Scientist: The target is a bacterial DUF7669 domain-containing protein, possibly just one domain of it: MGAKEEVLAAAKIVIKSRGINEFAVGEVIQYMQKNKTKYKEPTIRSQIVSRCCVNSPKHHDDQYKYFKRIRKNTYKILEF

The starting binder is an antibody Fv: VH: QVQLVQSGAEVKKPGASVKVSCKASGYTFTSAEMHWVRQAPGQGLEWMGEIQPKIGFTNYNEKFKSRVTMTRDTSTSTVYMELSSLRSEDTAVYYCARLRVTTGLDLWGQGTTVTVSS VL: DIQMTQSPSSLSASVGDRVTITCRASQGINDFLAWYQQKPGKAPKLLIYSASKLQTGVPSRFSGSGSGTDFTFTISSLQPEDIATYYCQQDFLFPYTFGQGTKLEIK

Here is the predicted structure of the unmutated complex.
Amino acid sequence: MGAKEEVLAAAKIVIKSRGINEFAVGEVIQYMQKNKTKYKEPTIRSQIVSRCCVNSPKHHDDQYKYFKRIRKNTYKILEF
Amino acid sequence: QVQLVQSGAEVKKPGASVKVSCKASGYTFTSAEMHWVRQAPGQGLEWMGEIQPKIGFTNYNEKFKSRVTMTRDTSTSTVYMELSSLRSEDTAVYYCARLRVTTGLDLWGQGTTVTVSS
Amino acid sequence: DIQMTQSPSSLSASVGDRVTITCRASQGINDFLAWYQQKPGKAPKLLIYSASKLQTGVPSRFSGSGSGTDFTFTISSLQPEDIATYYCQQDFLFPYTFGQGTKLEIK
């Protein structure tokens, strides 16, 4: 299971109890670190803000449509 | 075939609540977001918020956040939008619309007229 | 909030004319821009998404271009059935916002 799959799963858990589809990058990082992920913070951050984010500033040919930025430092999940 | 069918027109007094339904058919209800957009008489379009029907989680335009609640019933493929503490400026046609990630609001309900008058 | 400003607010044109409507975002939205047609008493209909992509079933006389803040919607040869109000909309950041609309009439 790769970084993008672990990040998506973590994001789903982070929002699970709140009833609102939004999360901050730091919430996912903190959750993954607490659960002893092998991935470093810069890798997790890059997945959320860039490689898995449809409206990221950087274009990626292999972009995954998992997240969308909705406000400063705030993301929603697209794939459930 | 593929359609969104909304509940009928409502007339309300200021301070009341209204709950509008939007029934989806012809596509997998849980595969796309449902958005609500309103249009006051002679005015443009205003985005109110969204619900993801698979999990029932929402995002609201801050303008409406304290007064709007969106819910869904997957067994009937229906989304609901409830607006409370109605004011005369809430008089509008309320639309549900489907958003698929890459295609904009590509399917719209017929609209529900809500009239708020004293 | 991202403000979307359409120009013109209204216009009249003859059948066969090329019609151009512009939309400007108050900040960059990449290509997260859609165009809708609304006829009186009807729901809006999606014509163009992602700034330039034609929705299925929409006639090819409709087109869109632009990126960043400046966007253009074009009807290459106006038809009688194109009488409507046209709206641009950004779906880049919340709240999603619409232009004020452009009312198109036939001379």

Where do they meet?

Colleague: All structures and outcomes here are computed, not measured. Numbering runs sequentially along each chain, with HC for the heavy chain and LC for the light.

The site spans a helix, strands and loops. HC CDR-H2 reaches from target Ile15 and Lys16 along the Gly19 to Asn21 loop, and also meets target Phe80. HC Glu33 and Glu50 form salt bridges with target Lys76, while CDR-H3 lies by target Lys65 and Leu78. The LC covers target Val54, Asn55 and the strand from Lys68 to Ile70.

Scientist: What does LC L93I do?

Colleague: Predicted binding is reduced. Isoleucine rests against target Arg69 and Ile70 as leucine does, but HC Thr58 and Asn59 lose their hold on target Asn21. Branching closer to the backbone may shift how the antibody sits.

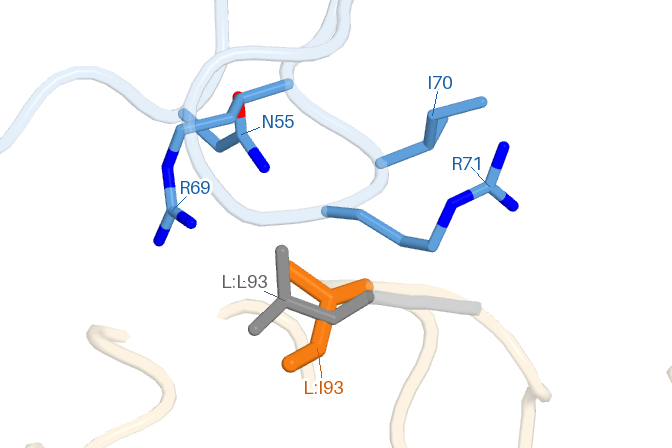
LC L93I near target Arg69 and Ile70, with the old side chain gray, the new one orange and target residues blue. Dashes in these pictures mark polar contacts in a single prediction; the text counts only contacts that most of the models share.

Scientist: And LC Y96M, also in CDR-L3?

Colleague: Predicted binding is essentially unchanged, so tyrosine stays. Methionine cannot make its hydrogen bond to target Lys68, and the HC loosens around target Gly19 and Asn21. However, LC Asp91 gains a salt bridge to Lys68 and LC Phe94 reaches target Lys76, which may compensate.

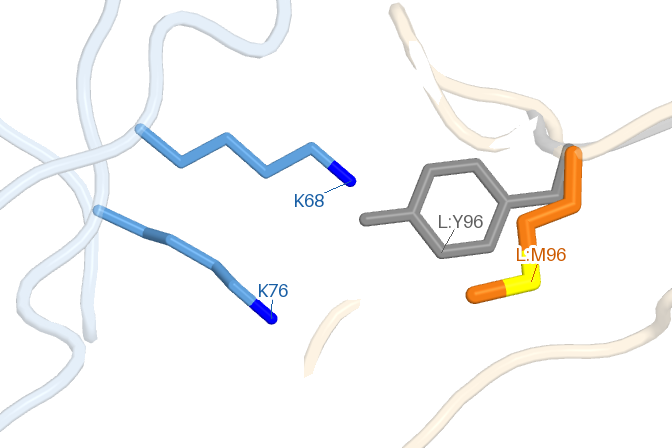
LC Y96M with target Lys68 and Lys76.

Scientist: How does HC E33D + LC F32L + LC L93I + LC F94Y fare?

Colleague: It underperforms in silico. HC Asp33 keeps the salt bridge to target Lys76. LC Leu32 retains target Asn55 but loses Val54 and Lys68, and LC Ile93 only grazes target Arg69. LC Tyr94 gains a hydrogen bond to Lys76 but drops the backbone bond to target Ile70. HC Thr58 loses its backbone pairing too. L93I is unfavorable alone, but the others' shares can't be separated.

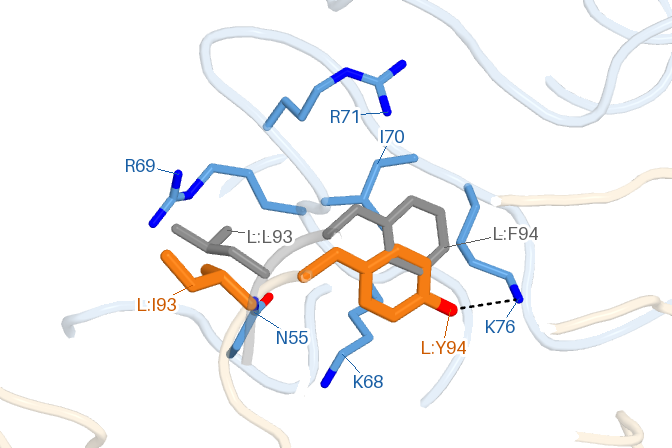
LC F94Y + LC L93I beside target Arg69, Ile70 and Lys76.

Scientist: What about LC L93F?

Colleague: It comes out far behind in the prediction. No reliable binding arrangement emerges, so there are no new contacts to read. A rigid ring may fit poorly where leucine meets target Arg69 and Ile70.

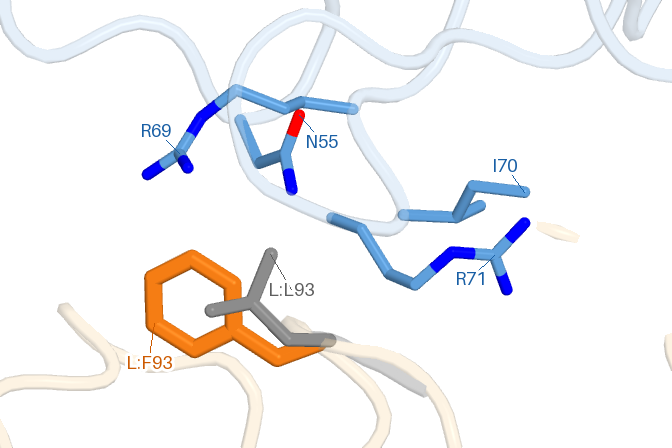
LC L93F, overlaid on the earlier design's pose, near target Arg69 and Ile70.

Scientist: And tryptophan, with LC Y96W?

Colleague: Predicted binding is sharply reduced, and the antibody's placement becomes uncertain. Losing the hydrogen bond to target Lys68 is unlikely to be the whole reason, since methionine loses it at no evident cost. The bulkier double ring probably lacks room.

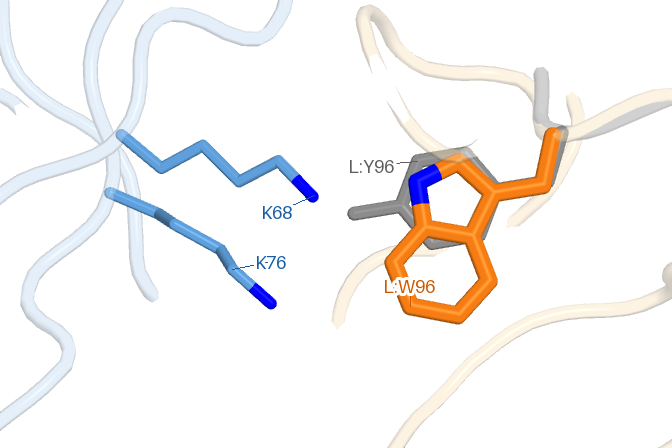
LC Y96W, overlaid on the earlier design's pose, with target Lys68 and Lys76.

Scientist: Next is HC K54S + HC F57S + HC T102V + LC L93S.

Colleague: That underperforms badly in silico, with no dependable model of the complex. The original residues meet target Phe80, the Ile15 to Asn21 patch, Lys65, and Arg69 and Ile70, respectively. Serines offer much less surface to bury, which is a plausible cause, though no single change can be blamed.

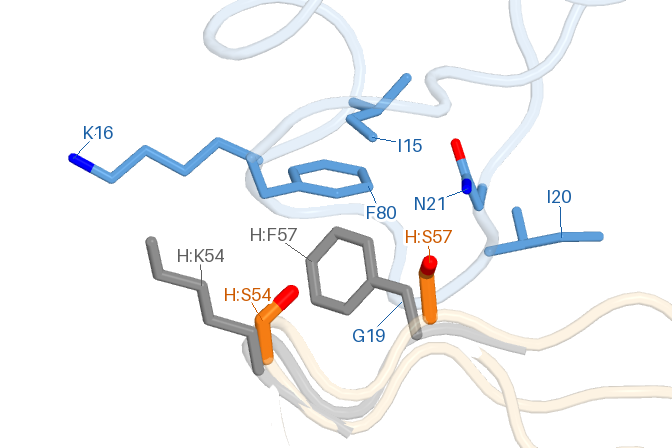
HC F57S + HC K54S, overlaid on the earlier design's pose, near target Ile15, Lys16, Asn21 and Phe80.

Scientist: What happens with HC T102K in CDR-H3?

Colleague: Predicted binding is improved, and this becomes the best design so far. Threonine sits against target Lys65, whereas the lysine has no consistent partner on the target. The contacts don't explain the gain.

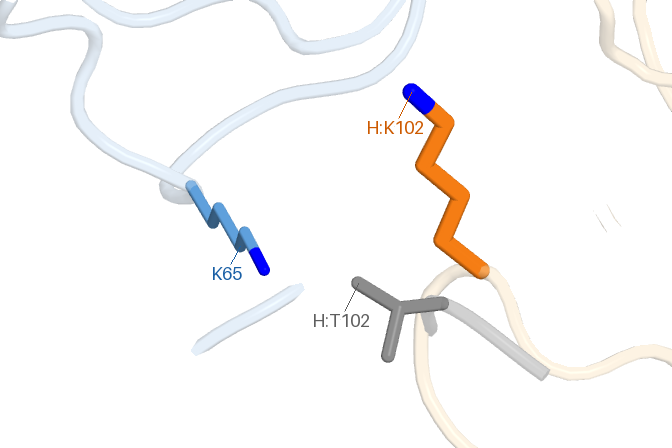
HC T102K beside target Lys65.

Scientist: On that background, what about LC F94K?

Colleague: It falls far behind in the prediction, and no convincing complex forms. LC Phe94 lies against target Ile70 and pairs with its backbone. Lysine removes the hydrophobic ring and would bring positive charge near target Arg71 and Lys76, either of which could hurt.

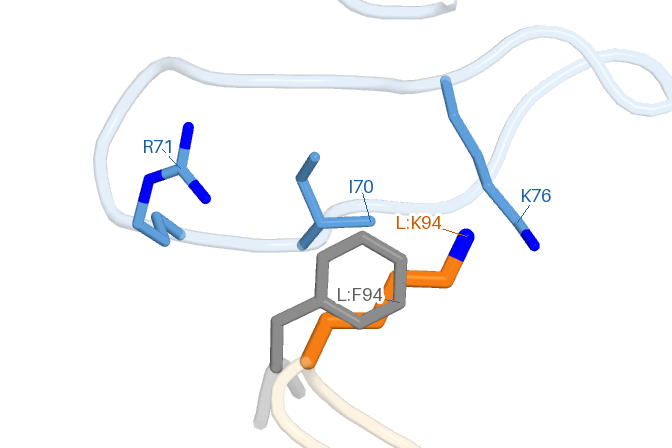
LC F94K, overlaid on the earlier design's pose, near target Ile70, Arg71 and Lys76.

Scientist: How does LC Y96H compare?

Colleague: It comes out about level in the prediction and isn't kept. Histidine only brushes target Lys68, and LC Phe32 loses contact with that lysine. As with methionine, tyrosine's hydrogen bond looks dispensable when the replacement is no larger.

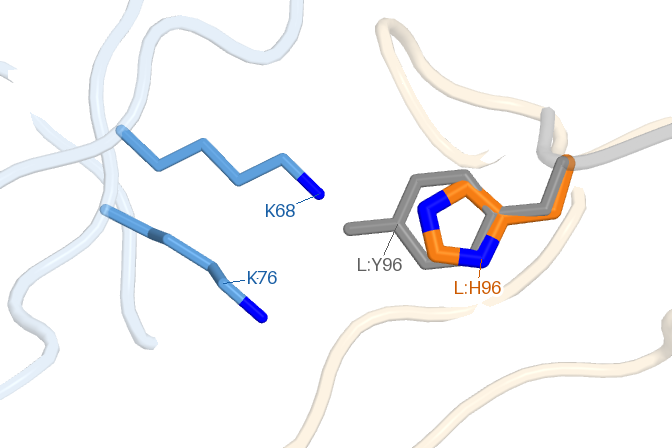
LC Y96H with target Lys68 and Lys76.

Scientist: And LC L93Y?

Colleague: It underperforms the best design so far in silico. Tyrosine keeps leucine's contacts with target Arg69 and Ile70 and adds a hydrogen bond to Arg69, so the contacts alone don't account for the loss. Alongside isoleucine and phenylalanine, it suggests that leucine's shape suits this spot.

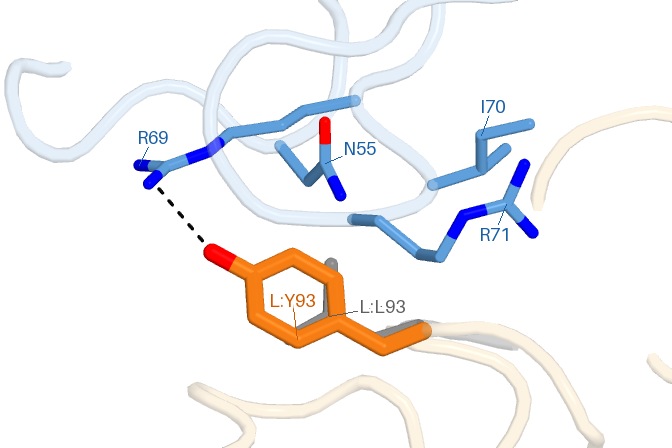
LC L93Y near target Arg69 and Ile70.

Scientist: What does HC Q52D do in CDR-H2?

Colleague: Predicted binding is greatly reduced. Glutamine rests against target Phe80, while aspartate instead forms a salt bridge with target Lys76, and the antibody binds in a different orientation. HC Glu33 and Glu50 already serve that lysine, so another acid may disturb the arrangement.

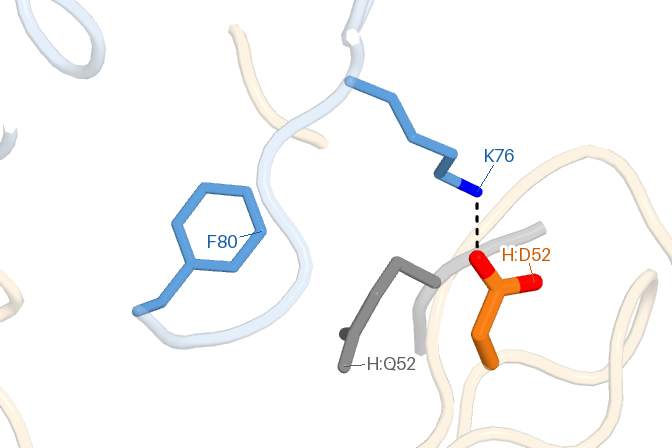
HC Q52D with target Lys76 and Phe80.

Scientist: What about LC N30R in CDR-L1?

Colleague: It outperforms the best design so far in silico and is carried forward with HC T102K. Asparagine hardly reaches target Asn55 and Ser56. Arginine hydrogen-bonds to the backbone of target Val54 and Ser56, and both bonds to and lies against target His59. Its length and hydrogen-bond donors seem well suited to this loop's carbonyl oxygens.

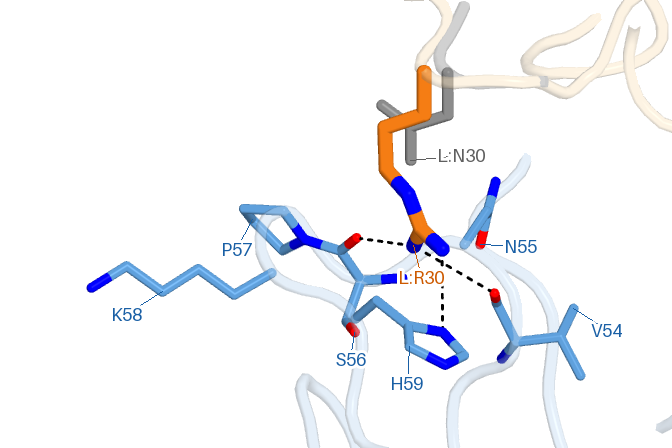
LC N30R beside the target loop from Val54 to His59.

Scientist: Then HC N59S + HC K102S + LC F32S + LC F94L?

Colleague: The combination comes out far behind in the prediction, without a trustworthy placement. In the best design so far, HC Asn59 and Lys102 make little contact, but LC Phe32 covers target Val54, Asn55 and Lys68, and LC Phe94 covers target Ile70. Losing those rings may matter, as may undoing the earlier gain at HC position 102. This trial can't distinguish them.

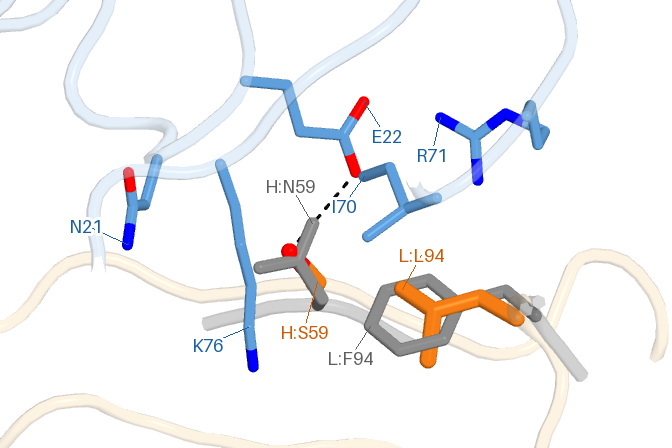
LC F94L + HC N59S near target Asn21, Glu22, Ile70 and Lys76.

Scientist: And HC E50I + HC K54V + LC L93K + LC Y96R?

Colleague: Predicted binding is heavily reduced, with no settled way of docking. The changes remove the acid of HC Glu50 from target Lys76 and replace residues that contact target Phe80, Arg69, Ile70 and Lys68. They also add positive charge facing a basic strand. Repulsion is a reasonable guess, but nothing isolates it.

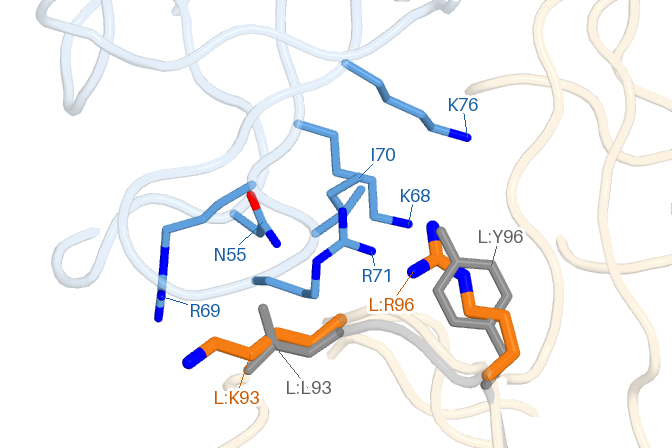
LC L93K + LC Y96R, overlaid on the earlier design's pose, near target Lys68, Arg69, Ile70 and Lys76.

Scientist: How about HC Q52N?

Colleague: Predicted binding is about the same, so glutamine stays. Asparagine still meets target Phe80. It is close to aspartate in size, which suggests that aspartate's problem is its charge rather than its length.

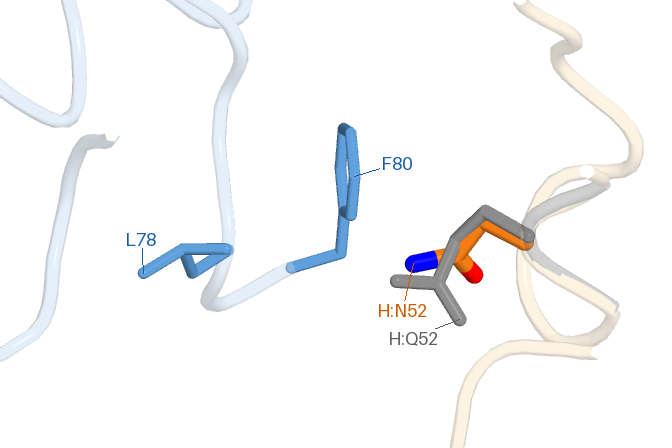
HC Q52N with target Leu78 and Phe80.

Scientist: And nearby, HC I55N?

Colleague: It performs on a par in silico and isn't adopted. Asparagine touches target Phe80 as isoleucine does. HC Thr58 regains backbone bonds to target Gly19 and Asn21, HC Phe57 trades target Ile20 for Phe80, and LC Phe32 loses target Val54. The position doesn't appear to need a hydrophobic side chain.

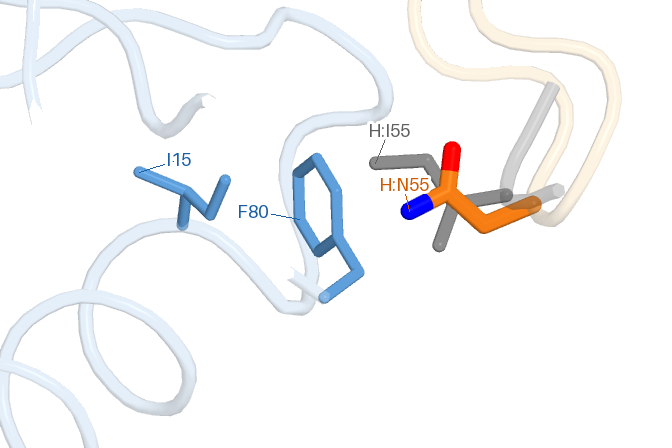
HC I55N with target Ile15 and Phe80.

Scientist: What does LC F92L do?

Colleague: It underperforms by a wide margin in silico. Leucine keeps both the backbone hydrogen bond and the packing with target Asn55. The losses are next door: LC Phe32 leaves target Val54 and Lys68, and LC Arg30 switches from the backbone of Val54 to that of Asn55. The ring may help position those CDR-L1 residues.

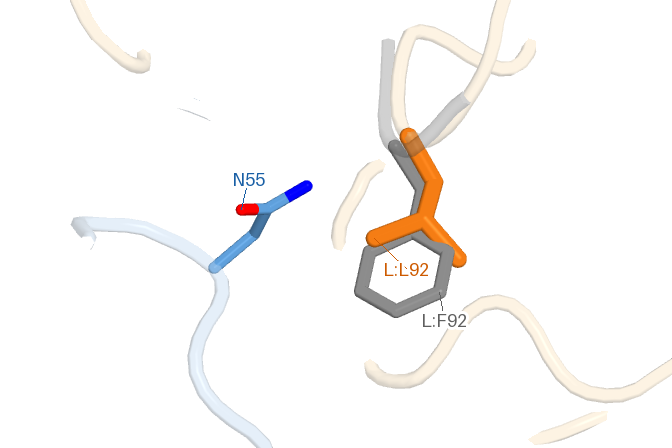
LC F92L beside target Asn55.

Scientist: What about HC Q52N + HC I55N + HC T58V + HC V101K?

Colleague: It comes out ahead in the prediction, and all four are kept. HC Val58 pairs with the backbone of target Gly19 and Asn21, where threonine by now only skims the loop, and HC Asn59 settles against Asn21. HC Asn52 and Asn55 barely reach target Phe80, HC Lys54 lets go of it, and HC Lys101 only brushes target Leu78. HC Glu50 loses its packing with target Lys76 but keeps the salt bridge.

Firmer backbone pairing may outweigh those losses, although I55N alone restores it without a gain. Q52N is also neutral alone, and neither T58V nor V101K is isolated, so the credit goes to the set.

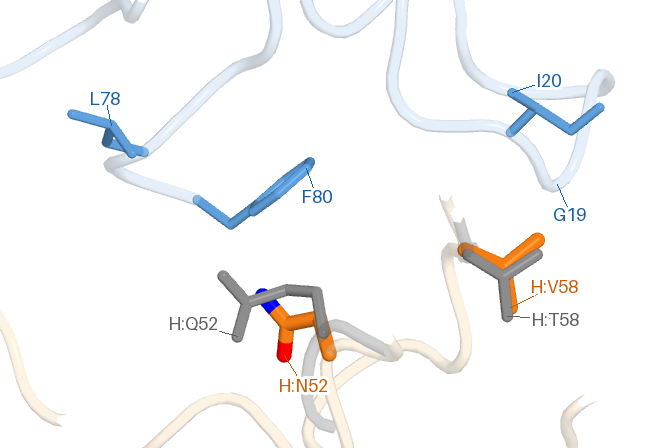
HC T58V + HC Q52N near target Gly19, Ile20, Leu78 and Phe80.

Scientist: Which design is best overall?

Colleague: That one, with HC Q52N + HC I55N + HC T58V + HC V101K + HC T102K + LC N30R. It comes out far ahead of the start in the prediction, with a confidently modelled interface in which HC Lys102 now lies against target Lys65.

Its sequence is: VH: QVQLVQSGAEVKKPGASVKVSCKASGYTFTSAEMHWVRQAPGQGLEWMGEINPKNGFVNYNEKFKSRVTMTRDTSTSTVYMELSSLRSEDTAVYYCARLRKKTGLDLWGQGTTVTVSS VL: DIQMTQSPSSLSASVGDRVTITCRASQGIRDFLAWYQQKPGKAPKLLIYSASKLQTGVPSRFSGSGSGTDFTFTISSLQPEDIATYYCQQDFLFPYTFGQGTKLEIK

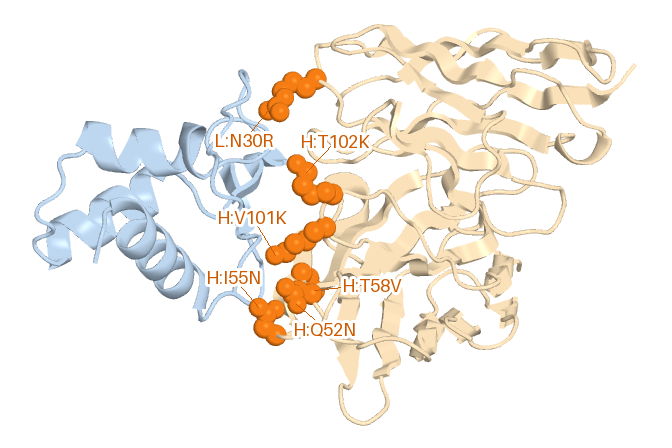
The whole final complex, with the target pale blue, the binder pale orange and side chains that differ from the start as orange spheres.

Scientist: So what does this target want from a binder?

Colleague: On the LC, the predictions favor arginine at 30 for the target's Val54 to His59 loop, phenylalanine at 92 by target Asn55, leucine at 93 by Arg69, and phenylalanine at 94 against Ile70. LC Phe32 and the backbone of LC Asp91 also contact target Lys68, though neither is tested alone. LC position 96 accepts tyrosine, methionine or histidine.

On the HC, the favored design keeps Glu33 and Glu50 on target Lys76, Phe57 against target Ile15 and Lys16, and residues 58 and 59 bonded to the backbone of the target's Gly19 to Asn21 loop. Those roles rest mainly on modelled contacts. Lysine is favored at HC 102 for unclear reasons, and close contact with target Phe80 appears optional.

The predictions argue against an acid at HC 52, leucine at LC 92, isoleucine or the tested aromatics at LC 93, lysine at LC 94 and tryptophan at LC 96. They also disfavor trading the established fit for an extra salt bridge or hydrogen bond.